User: The target is a MarR family transcriptional regulator from an unclassified Streptomyces, possibly just one domain of it. Where does this 92-residue minibinder sit on it?

Target: MNRITPRQWAILEALRDHLAECGVGLTVRELGERVGLASSSSASHRLHRLEAARLLTRSGREWTTVTLTGAAVKLLAHRPLVGSRRVV

Starting binder: MSEEERAEFLREIKESLRKAFKRYKKNFKMFEEAGLLDEKNFKNLKFHEKLMKKVEKVETLEELLEVLEKAREESPNIAPFFMQTLRELKEQ

Predicted complex (target, then binder):
Amino acid sequence: MNRITPRQWAILEALRDHLAECGVGLTVRELGERVGLASSSSASHRLHRLEAARLLTRSGREWTTVTLTGAAVKLLAHRPLVGSRRVV
Amino acid sequence: MSEEERAEFLREIKESLRKAFKRYKKNFKMFEEAGLLDEKNFKNLKFHEKLMKKVEKVETLEELLEVLEKAREESPNIAPFFMQTLRELKEQ
Repeated sequence: MNRITPRQWAILEALRDHLAECGVGLTVRELGERVGLASSSSASHRLHRLEAARLLTRSGREWTTVTLTGAAVKLLAHRPLVGSRRVV
Repeated sequence: MSEEERAEFLREIKESLRKAFKRYKKNFKMFEEAGLLDEKNFKNLKFHEKLMKKVEKVETLEELLEVLEKAREESPNIAPFFMQTLRELKEQ
């Protein structure tokens, strides 16, 4: 597993928080707004890359059906500080 | 809509909510085991457990609507699958 980028961490953390609070994933628009991406295309592309890396999985076609894989949960649970970014 | 059709619709809604809540609890357990939850998350789980119990007890679509409307007023963080059901009921 290569190093997780700051943007990838932000996406994983946003999904963890929303899944823990509400039990569903975020829409592409909501995710982009939370993590500061300029377009839904950019957010969608990053979600697909995380899914291809087996950090996300979906039960349907919509990104609101997403959940974190066990691998992603383990990464979040053992996250070191990367640069100046903190886990919240 | 006939009485029989209304009863079937209510059963279908309850089953849909059961499935959604089961997924919610599965995700919650995974995060709990990984140490990723805080006190607010546990309080919200308890709220939704109580809500689901009330949902199981309703006998009419009107009772379900009332339970969900009250829950919306009581919680800033109600799970979207309950809100989707509330919207569907209002369209009836």

Model: The site includes the target's helical stretch from Arg16 to Cys22, the following loop, strand residues Thr67 and Leu68, and the helix bearing Val73 and Leu76. The binder meets it with helices 1, 2 and 4 and a loop. All structures and binding effects here are computed predictions, not measurements.

User: Taking the starting binder as the current lead, what does Ala34Met do in helix 1?

Model: It is predicted to impair binding severely. Ala34 only grazes target Val73 and Ala77, and with methionine no reliable complex emerges. There may be too little room for a long side chain.

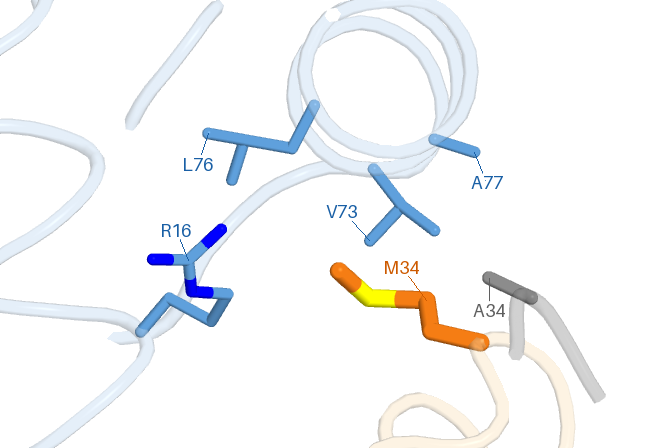
Ala34Met, with the old side chain gray, the new one orange, and target Arg16, Val73, Leu76 and Ala77 blue. Each close-up shows one of several predicted models, with close polar atoms joined by dashes; a bond that most other predictions lack is treated as absent in the text.

User: What about Phe31Tyr, in the same helix?

Model: The design ranks far worse. Phe31 nestles among target Arg16, Leu19, Ala20, Leu68 and Val73, whereas the tyrosine version cannot be placed with confidence. Burying a hydroxyl in this largely nonpolar pocket is probably costly.

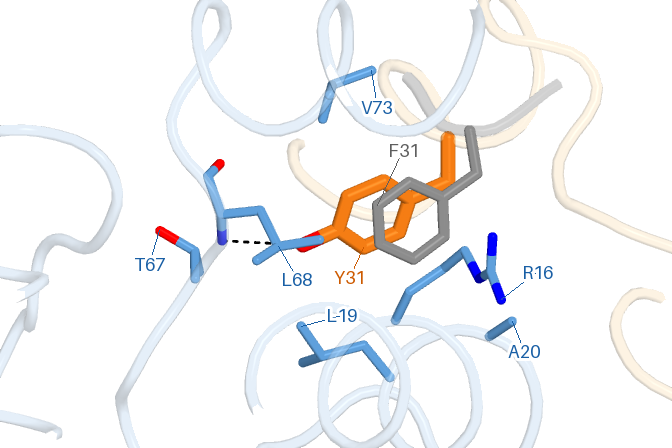
Phe31Tyr among target Arg16, Leu19, Ala20, Leu68 and Val73.

User: And Leu36Gln in the loop, with Phe81His in helix 4?

Model: Predicted binding is essentially unchanged. Leu36 rests against target Arg16 and Leu76; glutamine instead hydrogen-bonds to Arg16 and touches target Leu81, perhaps an even trade. Binder position 81 skims target Val24 with either ring. Neither edit is kept.

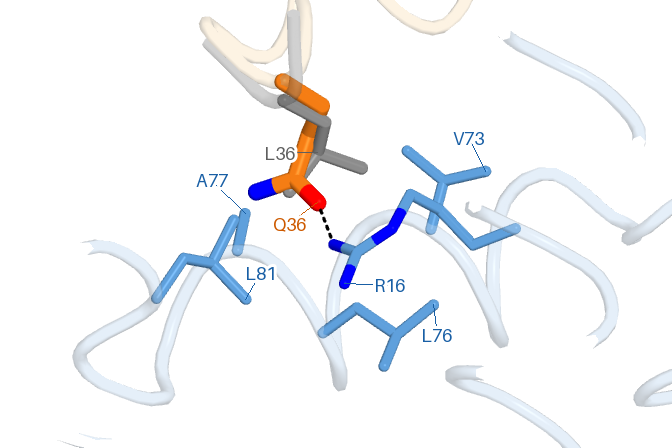
Leu36Gln beside target Arg16, Leu76 and Leu81.

User: How does Phe31Lys fare?

Model: It is expected to be a much weaker binder. No dependable pose remains, plausibly because a flexible, charged chain is a poor substitute for a ring against target Leu19, Leu68 and Val73.

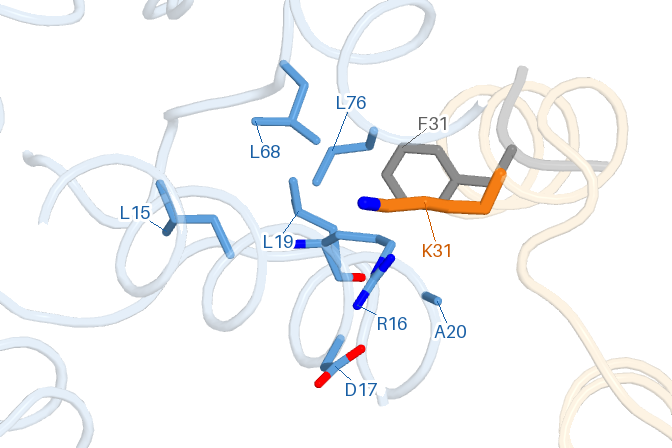
Phe31Lys laid onto the earlier design's pose, with target Arg16, Leu19, Ala20 and Leu68.

User: What happens with Asn44Gln in helix 2?

Model: It ranks about the same and is not kept. The longer amide loses the hydrogen bond to target Glu21's backbone, and binder Asn77 also loses its hydrogen bond and packing with Glu21. Those contacts appear dispensable in this design.

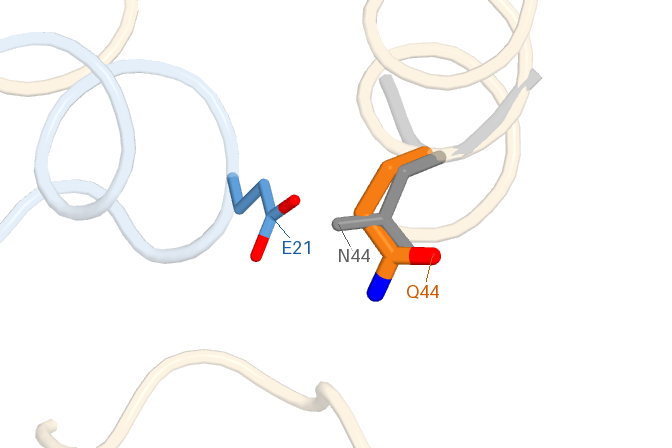
Asn44Gln next to target Glu21.

User: And Met30Arg in helix 1?

Model: Predicted binding is about unchanged, so methionine stays. Its packing against target Val73 gives way to arginine's hydrogen bonds with target Thr67 and the Leu68 backbone. The polar gain may offset the nonpolar loss.

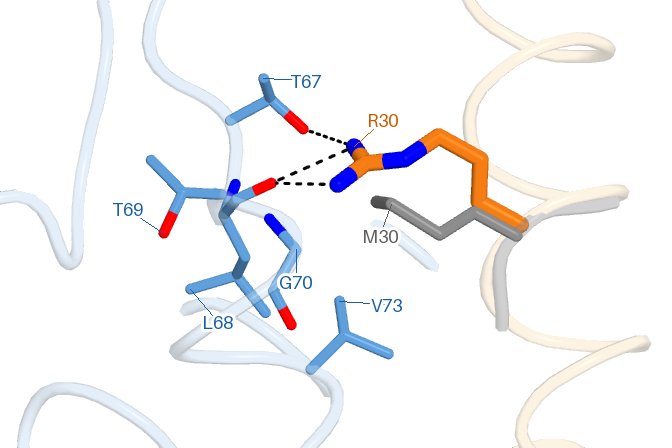
Met30Arg near target Thr67, Leu68 and Val73.

User: What about Leu37Phe in the loop, together with Phe81Leu?

Model: Predicted binding is sharply reduced. Originally, Leu37 just brushes target Ala20, as Phe81 does target Val24. The new design has no trustworthy placement, and this pair alone cannot show which edit is responsible.

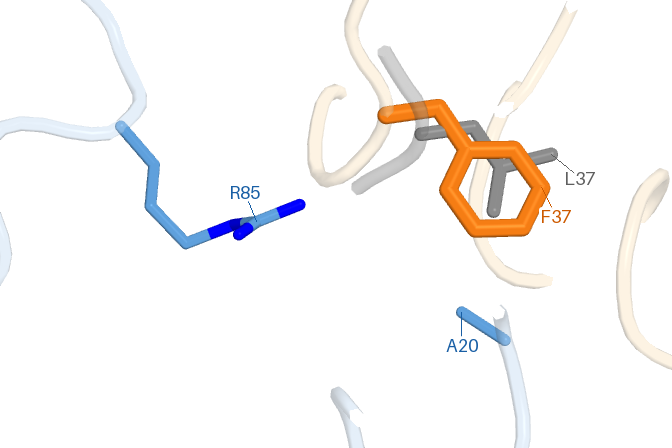
Leu37Phe with target Ala20 and Arg85.

User: How about Asn27His with Ala34Thr, both in helix 1?

Model: The design ranks worse, with an uncertain pose. Histidine might disturb Asn27's hydrogen bond to target Thr67, or branched threonine might crowd target Val73 and Ala77. Their effects cannot be separated.

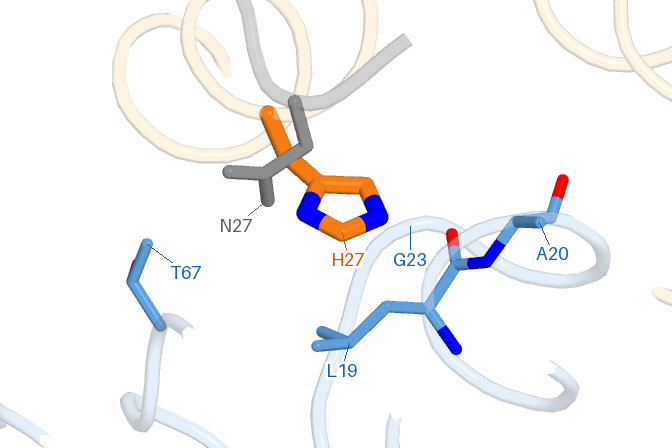
Asn27His near target Leu19, Ala20, Gly23 and Thr67.

User: What does Leu37Phe do alone?

Model: It ranks far worse and yields no convincing complex, so this edit could account for its earlier pair's result. Leucine's faint contact with target Ala20 does not explain the drop; perhaps the ring distorts the binder's loop.

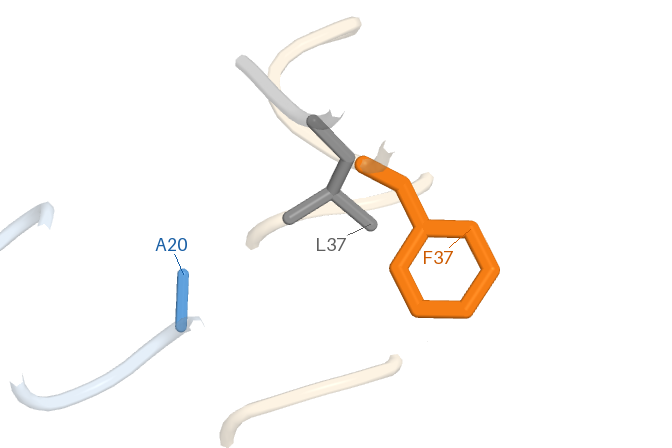
Leu37Phe beside target Ala20.

User: And Leu36Tyr with Asn44Tyr?

Model: Together they are predicted to impair binding greatly. They replace a leucine lying against target Arg16 and Leu76 and an amide bonded to target Glu21's backbone, leaving the binding mode unresolved. Either bulky phenol could be responsible.

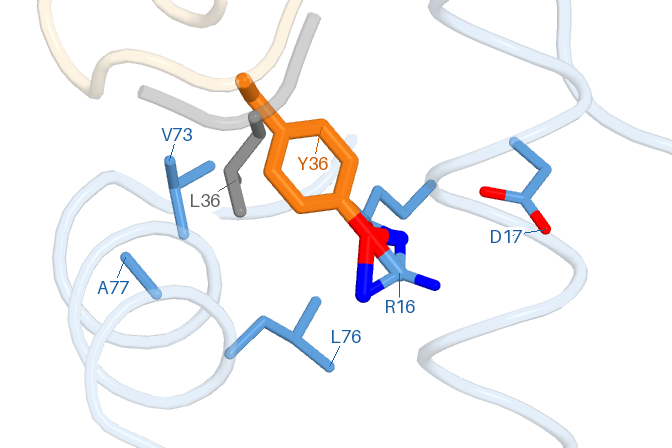
Leu36Tyr with target Arg16, Val73, Leu76 and Ala77.

User: What about Asn27Phe with Phe81Leu?

Model: A weaker binder is expected, with no settled pose. Phenylalanine cannot reproduce Asn27's hydrogen bond to target Thr67, although the edit near target Val24 may also contribute.

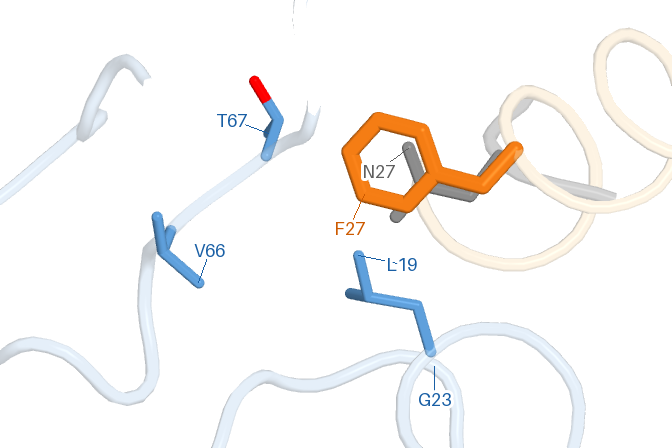
Asn27Phe near target Leu19, Gly23, Val66 and Thr67.

User: And Asn27Leu by itself?

Model: Predicted binding is reduced, and the binder's placement is doubtful. Leucine is close to asparagine in size but cannot hydrogen-bond to target Thr67. A preference for a small polar side chain would fit this and the histidine and phenylalanine designs.

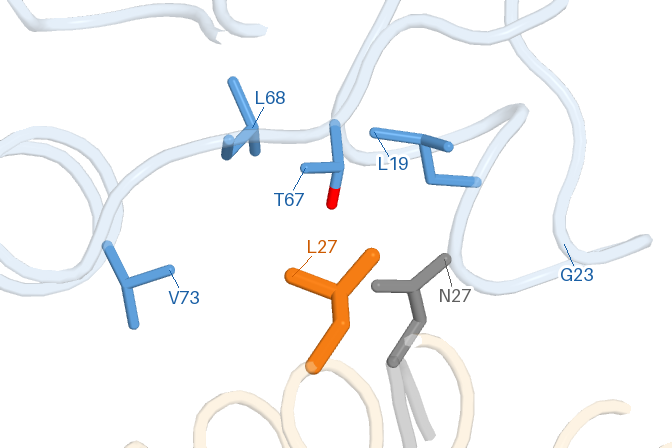
Asn27Leu near target Leu19, Thr67 and Leu68.

User: How does Asn41Gln in helix 2 fare?

Model: It ranks worse. Asn41 sits against target Ala20, while the glutamine version finds no reliable pose. Since the amide is retained, the extra length is the likely problem.

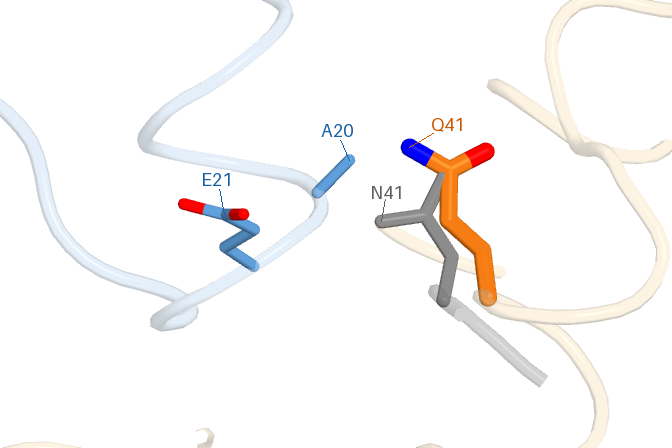
Asn41Gln beside target Ala20 and Glu21.

User: What about Asn77His in helix 4?

Model: Predicted binding is effectively unchanged. Histidine both hydrogen-bonds to and leans against target Glu21, as asparagine does, so it seems to fill the same role. The starting binder is still the current lead.

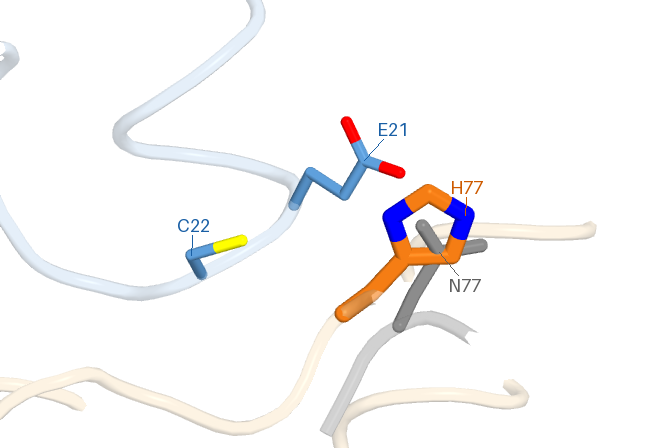
Asn77His beside target Glu21 and Cys22.

User: And Leu36Glu with Asn44His?

Model: This is expected to be a far weaker binder. Glutamate could in principle pair with target Arg16, but no credible complex supports that. A charge near target Leu76 may be unwelcome, or histidine may fit poorly where Asn44 meets target Glu21.

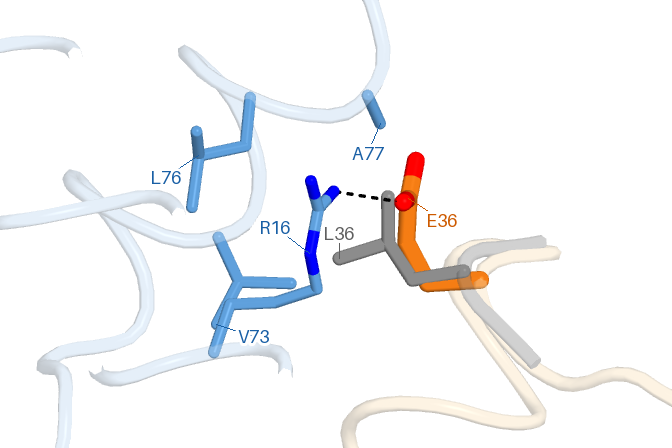
Leu36Glu with target Arg16, Val73, Leu76 and Ala77.

User: What does Tyr24Arg do in helix 1?

Model: It is predicted to improve binding greatly, and this design becomes the current lead. Arginine keeps tyrosine's packing against target Cys22 and Gly23 and adds a hydrogen bond to target Glu21's backbone. Carbonyls near a helix's C-terminal end suit a positively charged donor, which may explain the gain. Elsewhere, binder Pro80 leaves target Val24, while binder Gln84 settles against target Val24, Thr64 and Thr65.

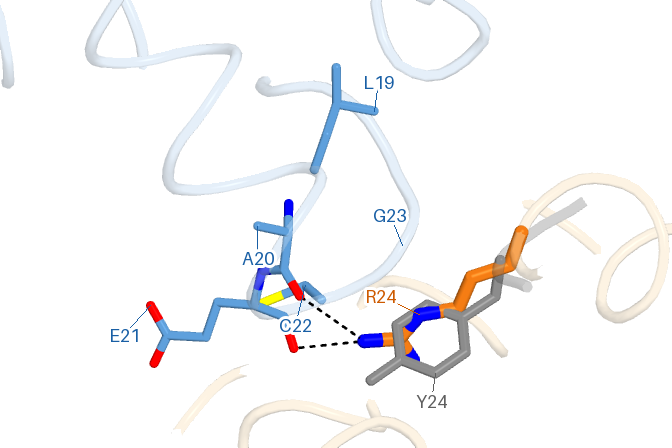
Tyr24Arg with target Glu21, Cys22 and Gly23.

User: On that background, what about Arg23Asn in helix 1 with Pro80Phe in helix 4?

Model: The design ranks worse than the current lead. Binder position 23 scarcely reaches target Ser59 either way, while position 80 swaps target Cys22 for His18, Val24 and Glu30. Binder Arg24 and Asn44 lose their hydrogen bonds to target Glu21's backbone, and Arg24 leaves Cys22. The ring may shift the binder, though neither edit is isolated.

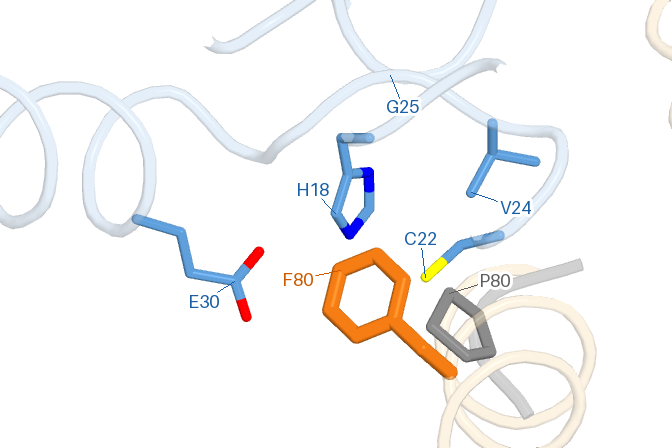
Pro80Phe among target His18, Cys22, Val24 and Glu30.

User: And Asn41His?

Model: Predicted binding is greatly reduced. Histidine still lies against target Ala20, but binder Gln84 loses its contacts with target Val24, Thr64 and Thr65. As with glutamine, size may be the trouble, though the contacts do not establish why the drop is so large.

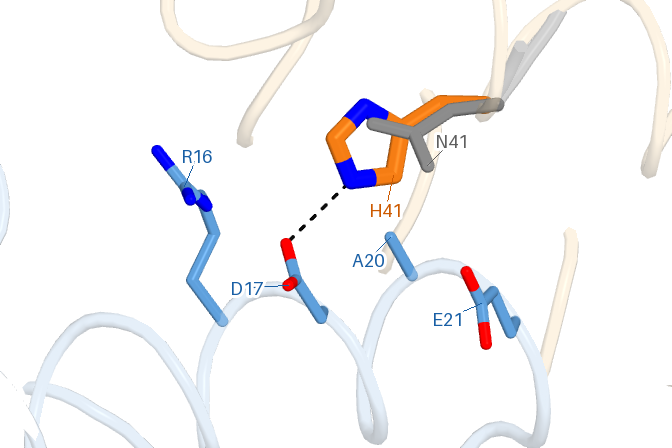
Asn41His with the old binder laid onto the new pose, near target Arg16, Asp17, Ala20 and Glu21.

User: What about Leu36Phe with Leu51Ile, which is in helix 2?

Model: Predicted binding is improved, and both edits join Tyr24Arg in the current lead. On this background Leu36 touches target Leu76 and Ala77; phenylalanine keeps both and also reaches target Arg16 and Val73. Binder position 51 has no steady target contact before or after, so broader nonpolar coverage by the ring is the likelier cause, though unproven. Binder Gln84's contacts vanish here too, suggesting they are not essential.

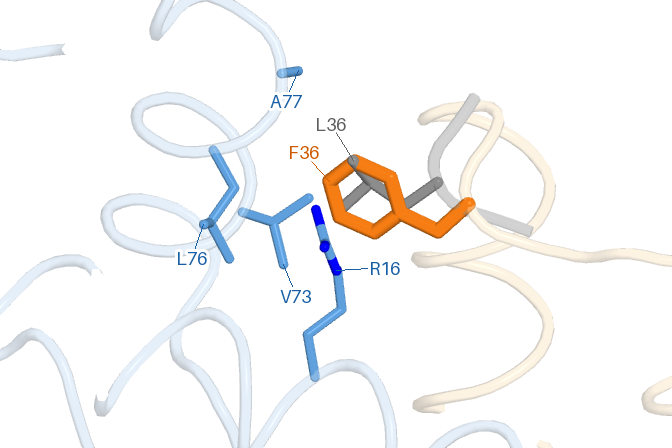
Leu36Phe with target Arg16, Val73, Leu76 and Ala77.

User: Which design is best overall?

Model: The one carrying Tyr24Arg, Leu36Phe and Leu51Ile. It ranks far better than the start and has a confidently predicted interface.

Its sequence: MSEEERAEFLREIKESLRKAFKRRKKNFKMFEEAGFLDEKNFKNLKFHEKIMKKVEKVETLEELLEVLEKAREESPNIAPFFMQTLRELKEQ

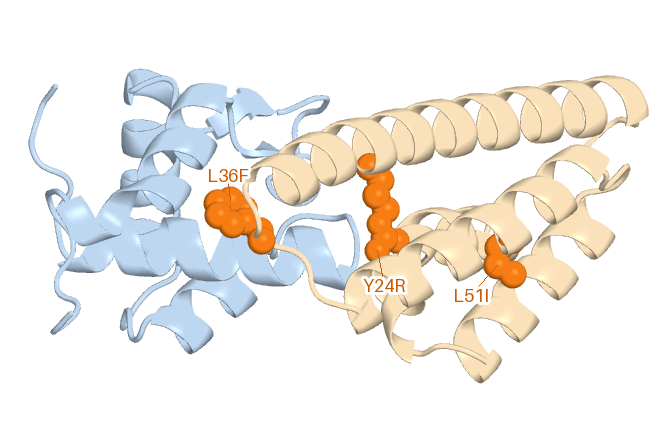
The whole final complex, with the target pale blue, the binder pale orange and the side chains that differ from the start as orange spheres.

User: So what does this target want from a binder?

Model: The predictions favor a nonpolar core with polar edges. Binder Phe31 fills the pocket formed by target Arg16, Leu19, Ala20, Leu68 and Val73. Binder Phe36, seen only alongside Leu51Ile, extends that cover to target Leu76 and Ala77. At the edge, binder Arg24 gives the clearest gain and joins Asn44 in hydrogen-bonding to target Glu21's backbone.

Compact asparagines are favored at binder positions 27 and 41, facing target Thr67 and Ala20, although Asn27 ends up packing against Thr67 without its hydrogen bond. There is some freedom elsewhere, since Met30Arg, Asn44Gln and Asn77His are each about neutral.

The predictions argue against a hydroxyl or positive charge at binder position 31, and against extra bulk at 34, 37 or 41. Tyrosine or glutamate at 36, rings at 44 and phenylalanine at 80 are also suspect, but that evidence comes only from paired edits.